The target was a bacterial GrpB family protein. Its site combined a face of strands, rich in aromatic and acidic side chains, with the neighbouring helices and loops.

Target sequence: MLTKDELDFLNKIPTDKKVHIYPFDPKVIGVAEDLIQSINDIYPDLEVKHMGASALGISGQNDIDIYAFSAPSDFDKFLPGLIKLFGGPFHRHETFCEWKFEREGFDVEFYLTTKDSETMQRQIKVFEILKDNKHLLGEYEKLKDSMNGESFKKYQEKKYEFYHKILDTK

Starting minibinder, 63 residues: GETPSAAELRRYLRENFPDDEAEFLEAFFKMEGNGSLNGVELTPEVIDEAYLALQRYIFEQKL

Predicted structure:
Amino acid sequence: MLTKDELDFLNKIPTDKKVHIYPFDPKVIGVAEDLIQSINDIYPDLEVKHMGASALGISGQNDIDIYAFSAPSDFDKFLPGLIKLFGGPFHRHETFCEWKFEREGFDVEFYLTTKDSETMQRQIKVFEILKDNKHLLGEYEKLKDSMNGESFKKYQEKKYEFYHKILDTK
Amino acid sequence: GETPSAAELRRYLRENFPDDEAEFLEAFFKMEGNGSLNGVELTPEVIDEAYLALQRYIFEQKL
């Protein structure tokens, strides 16, 4: 089921990295909404979305994933205001910038990134399917809950298997 | 492209990336060097591929 590329990718994941899964905390929603509003107050034309397990209302790694989607050629337009809001990015790369900070007890991971990468497109498609299908969302949450304290490599392998299941529906 | 020693490449990665990302990138470059970090040429193409692999590593943890 897994592709050669996915197997090769899994082999690069640190062997001792664990995953920890926490119940959904609905306070996340207000924190995410406030963060998005802060960004759109400065840049009303920037597309910003709350994504990840917390946006779906399911168990996850107790973080808030916020994405601002922009072509890399436009990053310099948005960076001054984002730096004013959140400080210098934790990572800056040609195709994405990353901020990490804490807000109201939650770990926030904020990205300025192209939408057009193959990885980002797959993540968006899976997110939209899960958002619209409560049965599949429930199955995905069960998968996540079963992996608490387990190897991150094994967790990622099971996520790939799940993605193929839902994306390869005939 | 530069061709750093294994020690130089490890030091660079540890100084510029969090531990798990540095460890991931070390594994990436080992695959480029057929199992060895020593003598991996850092062409623009290899560097671009490393950033794409890192982006995938980061984003696929999120959902």

The binder's second helix lay against target F9, K12 and P14, while its third helix and tail reached target F96, Y111, Q123 and Y160. All structures and binding effects were computed, not measured. Each trial mutated the best design so far, called the parent.

## Trial 1: Q55E

The Q55E variant, set against the starting design, was a stronger predicted binder and became the parent. In the third helix, glutamine had rested on target F96, whereas glutamate hydrogen-bonded to target S117. Binder R56 also gained a hydrogen bond to the backbone of target D5. These polar contacts may have supplied the gain.

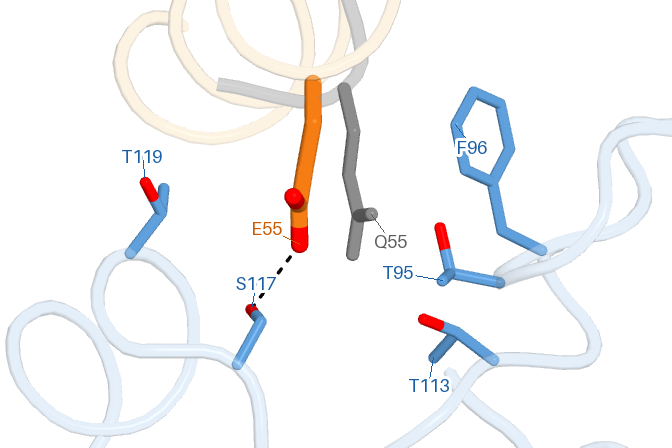
Q55E near target T95, F96 and S117, with the old side chain gray, the new one orange and target residues blue. Throughout, dashed lines are the polar contacts of just the one model drawn; only those that persist from model to model count as bonds in the text.

## Trial 2: F28E

For F28E, the computed change in binding was a decrease. The second-helix phenylalanine had lain against target K12, and glutamate kept that contact while adding a salt bridge. An exposed ion pair may have been worth less than a ring covering the lysine's hydrocarbon stem, though hydrogen bonds elsewhere also shifted.

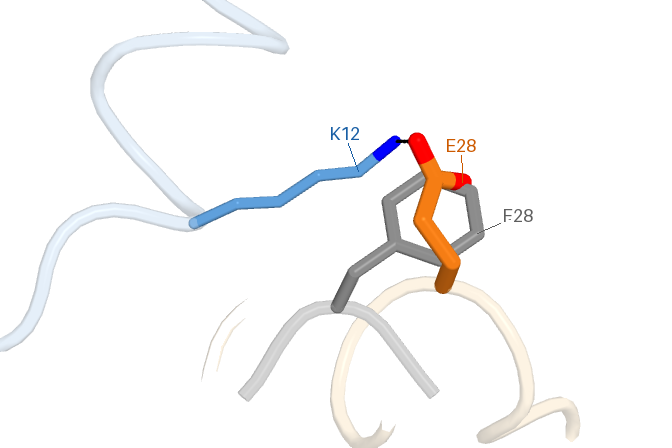
F28E beside target K12.

## Trial 3: F24H, Y51F, E55R, R56K

Together, F24H, Y51F, E55R and R56K made predicted binding far weaker. In the parent, F24 had touched target F9 and K12, Y51 target H91 and H93, E55 target S117, and R56 target D5 and F9. The variant could not be placed reliably, and no single mutation could be blamed.

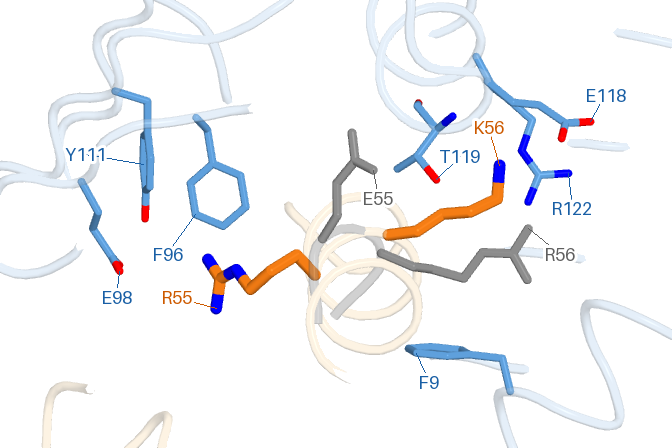
E55R and R56K laid onto the parent's pose, near target F9, F96 and R122.

## Trial 4: F17N

With F17N in place, the modelled binder appeared to fall far short of the parent. F17, in the loop before the second helix, had leaned on target H91. No dependable complex emerged with asparagine, suggesting that a small polar amide could not replace the ring's packing surface.

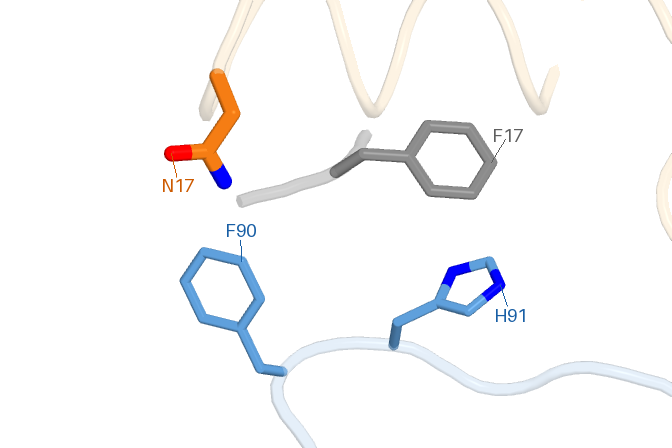
F17N laid onto the parent's pose, near target F90 and H91.

## Trial 5: E60Y

Versus the parent, the E60Y variant was predicted to be much the weaker binder. E60, in the third helix, had formed a salt bridge with target R122 and hydrogen bonds with target Q156 and Y160. Tyrosine left the binding mode unresolved, plausibly because a bulky neutral ring could not sustain that network.

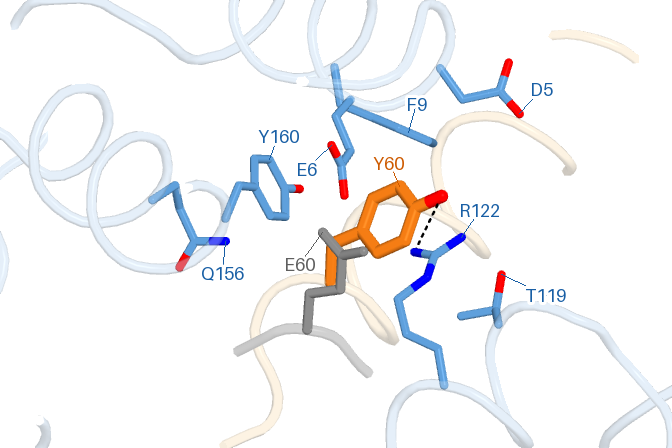
E60Y among target R122, Q156 and Y160.

## Trial 6: F17I, F24Q, E60Y, K62Y

F17I, F24Q, E60Y and K62Y, compared with the parent, gave far weaker computed binding and no trustworthy placement. K62, in the tail, had paired with target D65 and E109. Its charge was removed along with that of E60 and the rings facing target H91 and F9. E60Y had been very damaging alone, so the cost of the others remained unknown.

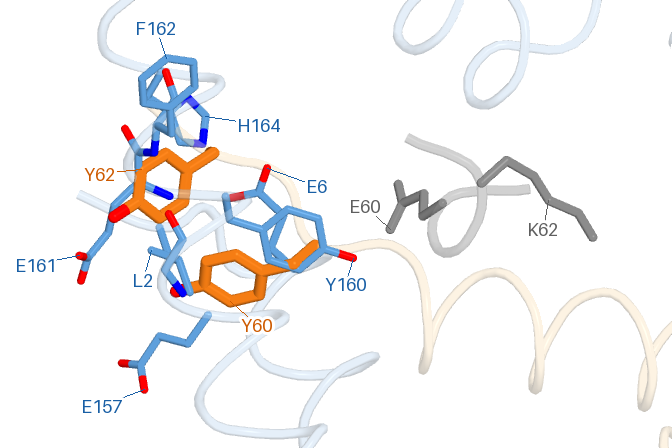
E60Y and K62Y laid onto the parent's pose, near target E157, Y160 and E161.

## Trial 7: F24D

The F24D variant, set against the parent, was a far weaker predicted binder. From the second helix, F24 had covered target F9 and K12. Aspartate yielded no credible complex. A short carboxylate probably suited this nonpolar contact poorly, even with a lysine nearby.

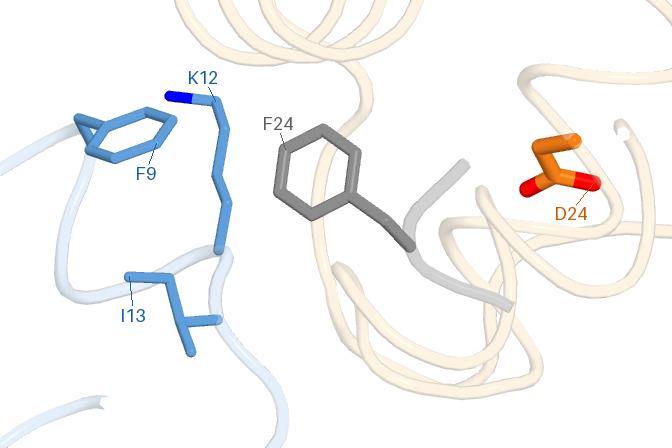
F24D laid onto the parent's pose, near target F9, K12 and I13.

## Trial 8: F59V

For F59V, modelled binding decreased. Near the end of the third helix, F59 had nestled among target Y67, F96, Y111 and M120. Valine kept the backbone hydrogen bond to target Q123 and touched target T119 and M120, but no longer reached the aromatic residues. Losing that ring-to-ring packing was the likely cost.

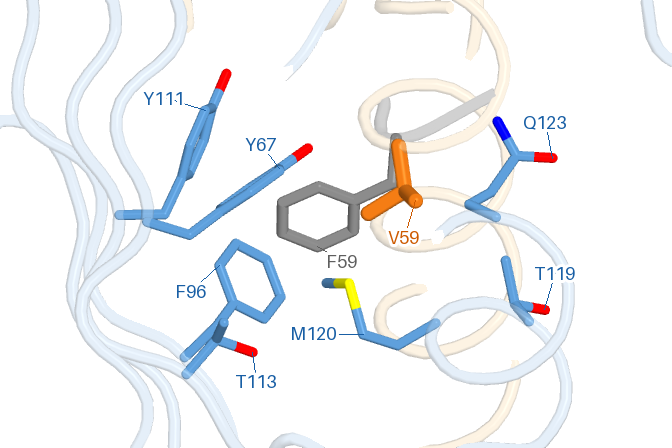
F59V among target Y67, F96, Y111 and M120.

## Trial 9: R56D

R56D made predicted binding far weaker. In the third helix, R56 had lain against target F9 and hydrogen-bonded to the backbone of target D5, despite the like charge of target R122 nearby. The variant had no reliable placement. Aspartate may have offered target F9 too little hydrocarbon while repelling target D5.

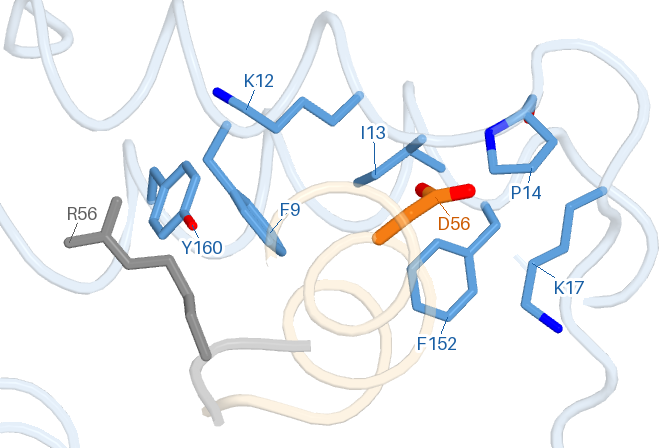
R56D laid onto the parent's pose, near target F9, K12 and Y160.

## Trial 10: A27Y, E55L, R56Y, Q61Y

With A27Y, E55L, R56Y and Q61Y in place, the binder appeared to trail the parent by a wide predicted margin. The original residues had contacted target P14, S117, F9 and F152, respectively. Three new tyrosines could have crowded the interface, but without a dependable structure the cause stayed open.

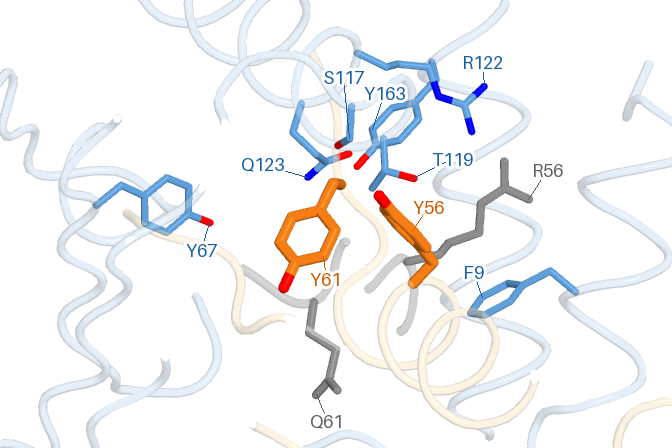
Q61Y and R56Y laid onto the parent's pose, near target F9, R122 and Y163.

## Trial 11: P18T

Versus the parent, the P18T variant was expected to be the stronger binder, and it was carried forward. The loop proline had touched target F90 and K100, and threonine kept only the former. Nearby, binder E21 gained packing and a hydrogen bond with target H91, and binder D20 settled against target K17. Some hydrogen bonds were lost, including that from binder E55 to target S117. Releasing proline's backbone constraint may have let the start of the second helix seat better.

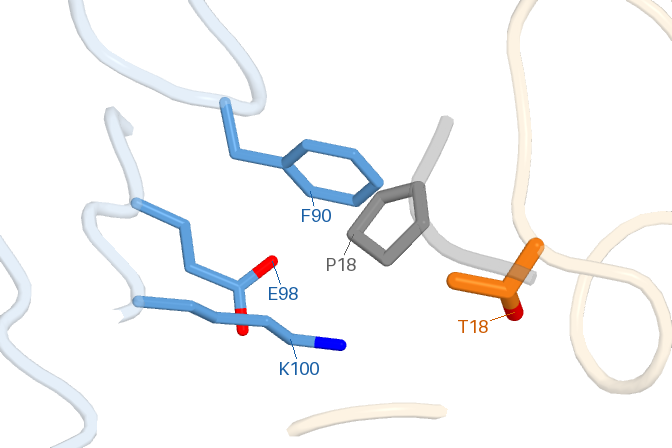
P18T near target F90, E98 and K100.

## Trial 12: F28W, R56E, Y57H, K62R

F28W, R56E, Y57H and K62R, against the new parent, came out far weaker in predicted binding, with no settled binding mode. F28 had contacted target K12, Y57 target F9 and K17, and K62 target D65 and E109. R56 had formed a salt bridge with target D5, making its charge reversal a plausible but unisolated cause.

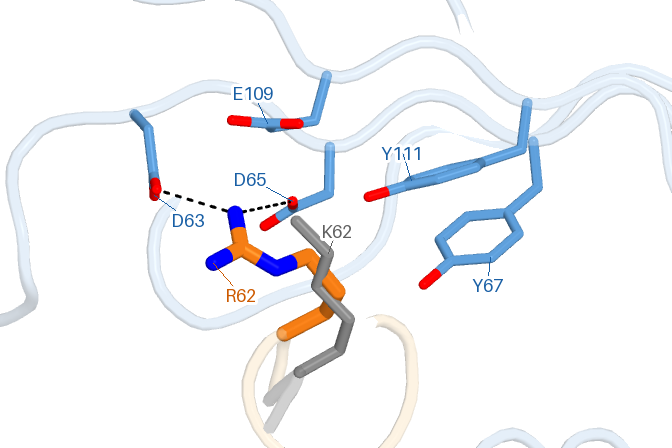
K62R near target D65, E109 and Y111.

## Trial 13: E21S

The E21S variant, set against the parent, was a weaker binder in the calculation. Early in the second helix, E21 had touched and hydrogen-bonded to target H91, while serine made no lasting target contact. Glutamate's reach apparently outweighed any repulsion from target E98, and new hydrogen bonds from binder N16 and Y51 to target H91 did not compensate.

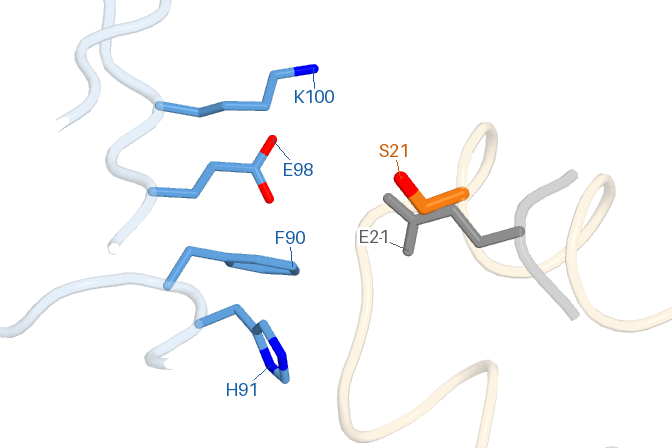
E21S near target H91, E98 and K100.

## Trial 14: E55M

For E55M, the predicted change in binding was a large decrease. In this parent, E55 had hydrogen-bonded to target T95 and rested on target F96. Methionine kept only the packing, and binder L54 and I58 lost contact with target F96. Both the missing polar bond and the disturbed neighbours may have contributed.

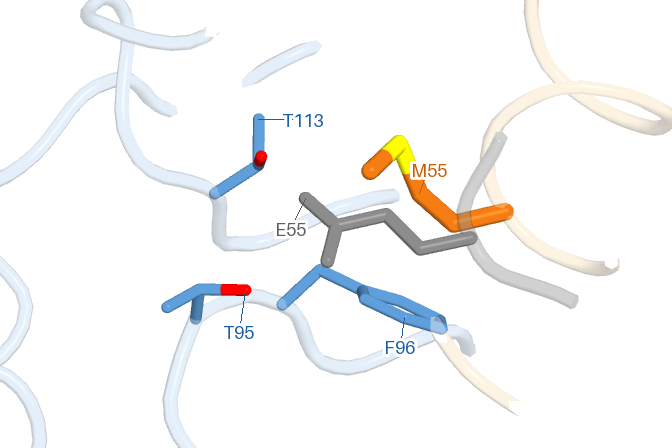
E55M near target T95, F96 and T113.

## Trial 15: E55A

E55A made computed binding weaker. Alanine still touched target F96 but could not hydrogen-bond to target T95, and binder E21 lost its hold on target H91. Since a small side chain also did worse, bulk alone seemed unlikely to explain the methionine result.

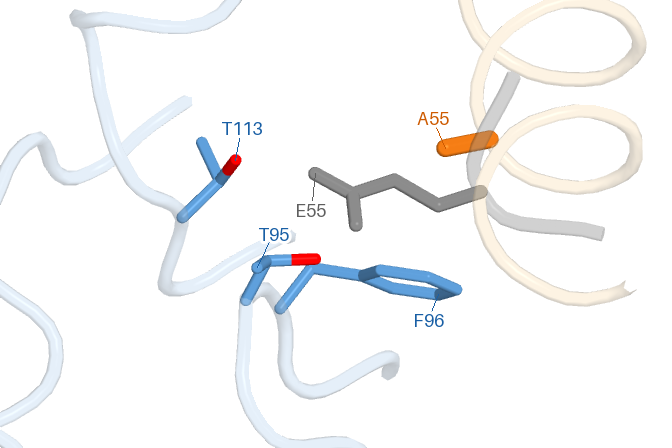
E55A near target T95, F96 and T113.

## Trial 16: E55L

With E55L in place, the modelled binder appeared to underperform the parent severely. Leucine likewise met target F96 without bonding to target T95, and binder E21 again disengaged from target H91. The three nonpolar replacements suggested that position 55 needed a hydrogen-bonding group, and that hydrophobic bulk added a further penalty.

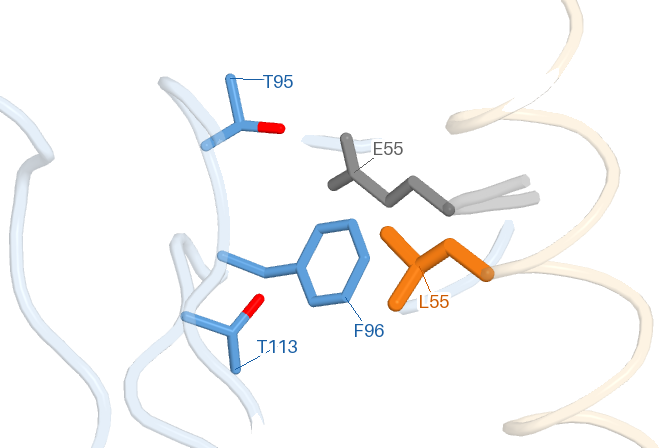
E55L near target T95, F96 and T113.

## Trial 17: F28Y

Versus the parent, the F28Y variant was predicted to be about as good a binder, and it was not kept. Either ring lay against target K12, and the added hydroxyl found no new partner, consistent with the neutral result.

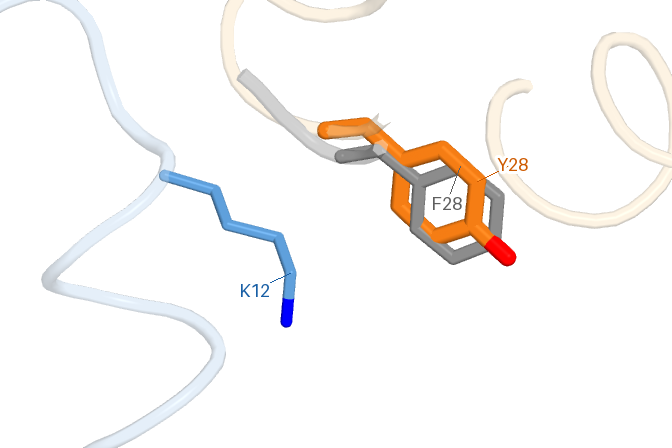
F28Y beside target K12.

## Trial 18: E23W, Y51S, R56Y, F59L

E23W, Y51S, R56Y and F59L, relative to the parent, gave far weaker predicted binding and no reliable complex. E23 had touched target P14, and R56 had paired with target D5. Y51 had spanned target H91, H93 and F96, while F59 had filled the adjoining aromatic pocket. Removing both rings probably hurt, although the four effects could not be separated.

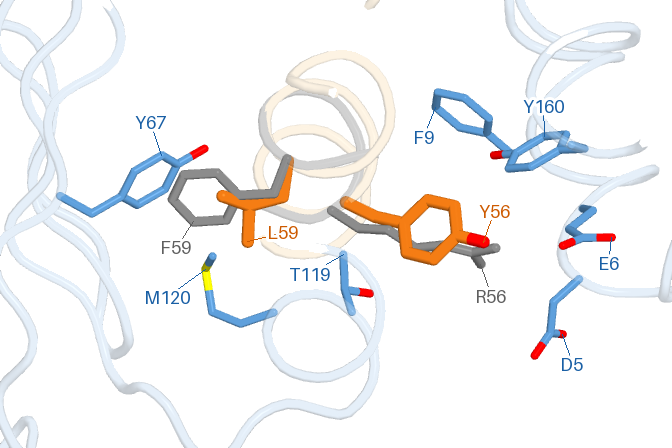
F59L and R56Y near target D5, F9, Y67 and M120.

## Trial 19: E23R, F28E, E55Q, R56L

The variant with E23R, F28E, E55Q and R56L, set against the parent, was a stronger predicted binder and replaced it. R23 still touched target P14 but turned a like-charge approach to target D16 into a salt bridge, and E28 paired with target K12. Q55 preserved the contacts with target T95 and F96. L56 gave up the salt bridge to target D5 but stayed against target F9.

No mutation could be credited individually. F28E alone had been unfavorable, and E55Q reversed an earlier gain, so the benefit may have come from E23R, R56L or the changed context.

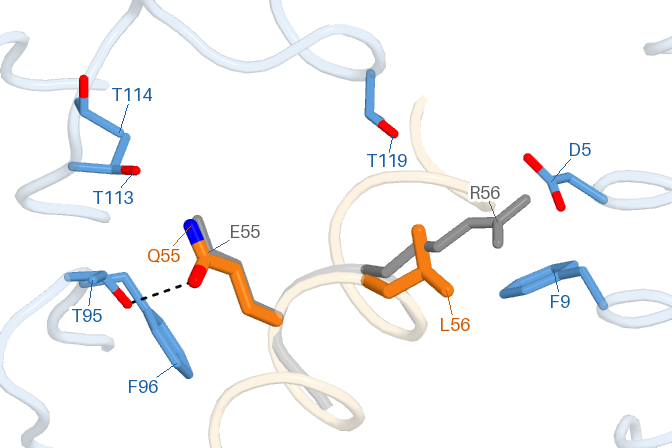
E55Q and R56L near target D5, F9, T95 and F96.

## The resulting design

The trial 19 variant was the best overall, with far stronger predicted binding than the start. It carried P18T, E23R, F28E and R56L, with position 55 back at its original glutamine.

Final sequence: GETPSAAELRRYLRENFTDDEARFLEAEFKMEGNGSLNGVELTPEVIDEAYLALQLYIFEQKL

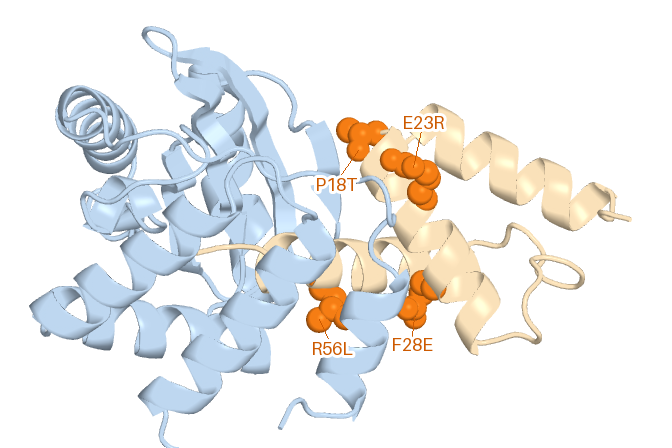
The whole final complex, with the target pale blue, the binder pale orange and side chains that differ from the start as orange spheres.

## What the target wanted

The predictions favored aromatic anchors on the binder: F17 against target H91, F24 against target F9 and K12, and F59 among target Y67, F96 and Y111. They also favored glutamate at binder position 60, facing target R122 and Y160, and at 21, reaching target H91. Binder Y51 on target H91, H93 and F96, and binder K62 between target D65 and E109, looked worth keeping, though neither was mutated alone.

Binder position 55 did best with glutamate or glutamine, and position 18 preferred threonine to proline. Arginine and leucine both served at 56, where each offered hydrocarbon to target F9. Position 28 accepted either phenylalanine or tyrosine. Glutamate there and arginine at 23, complementing target K12 and D16, were supported only as part of a combination.

The predictions argued against small or polar replacements for the aromatic anchors, a short side chain at 21, nonpolar residues at 55, an acid at 56 and a bulky neutral ring at 60.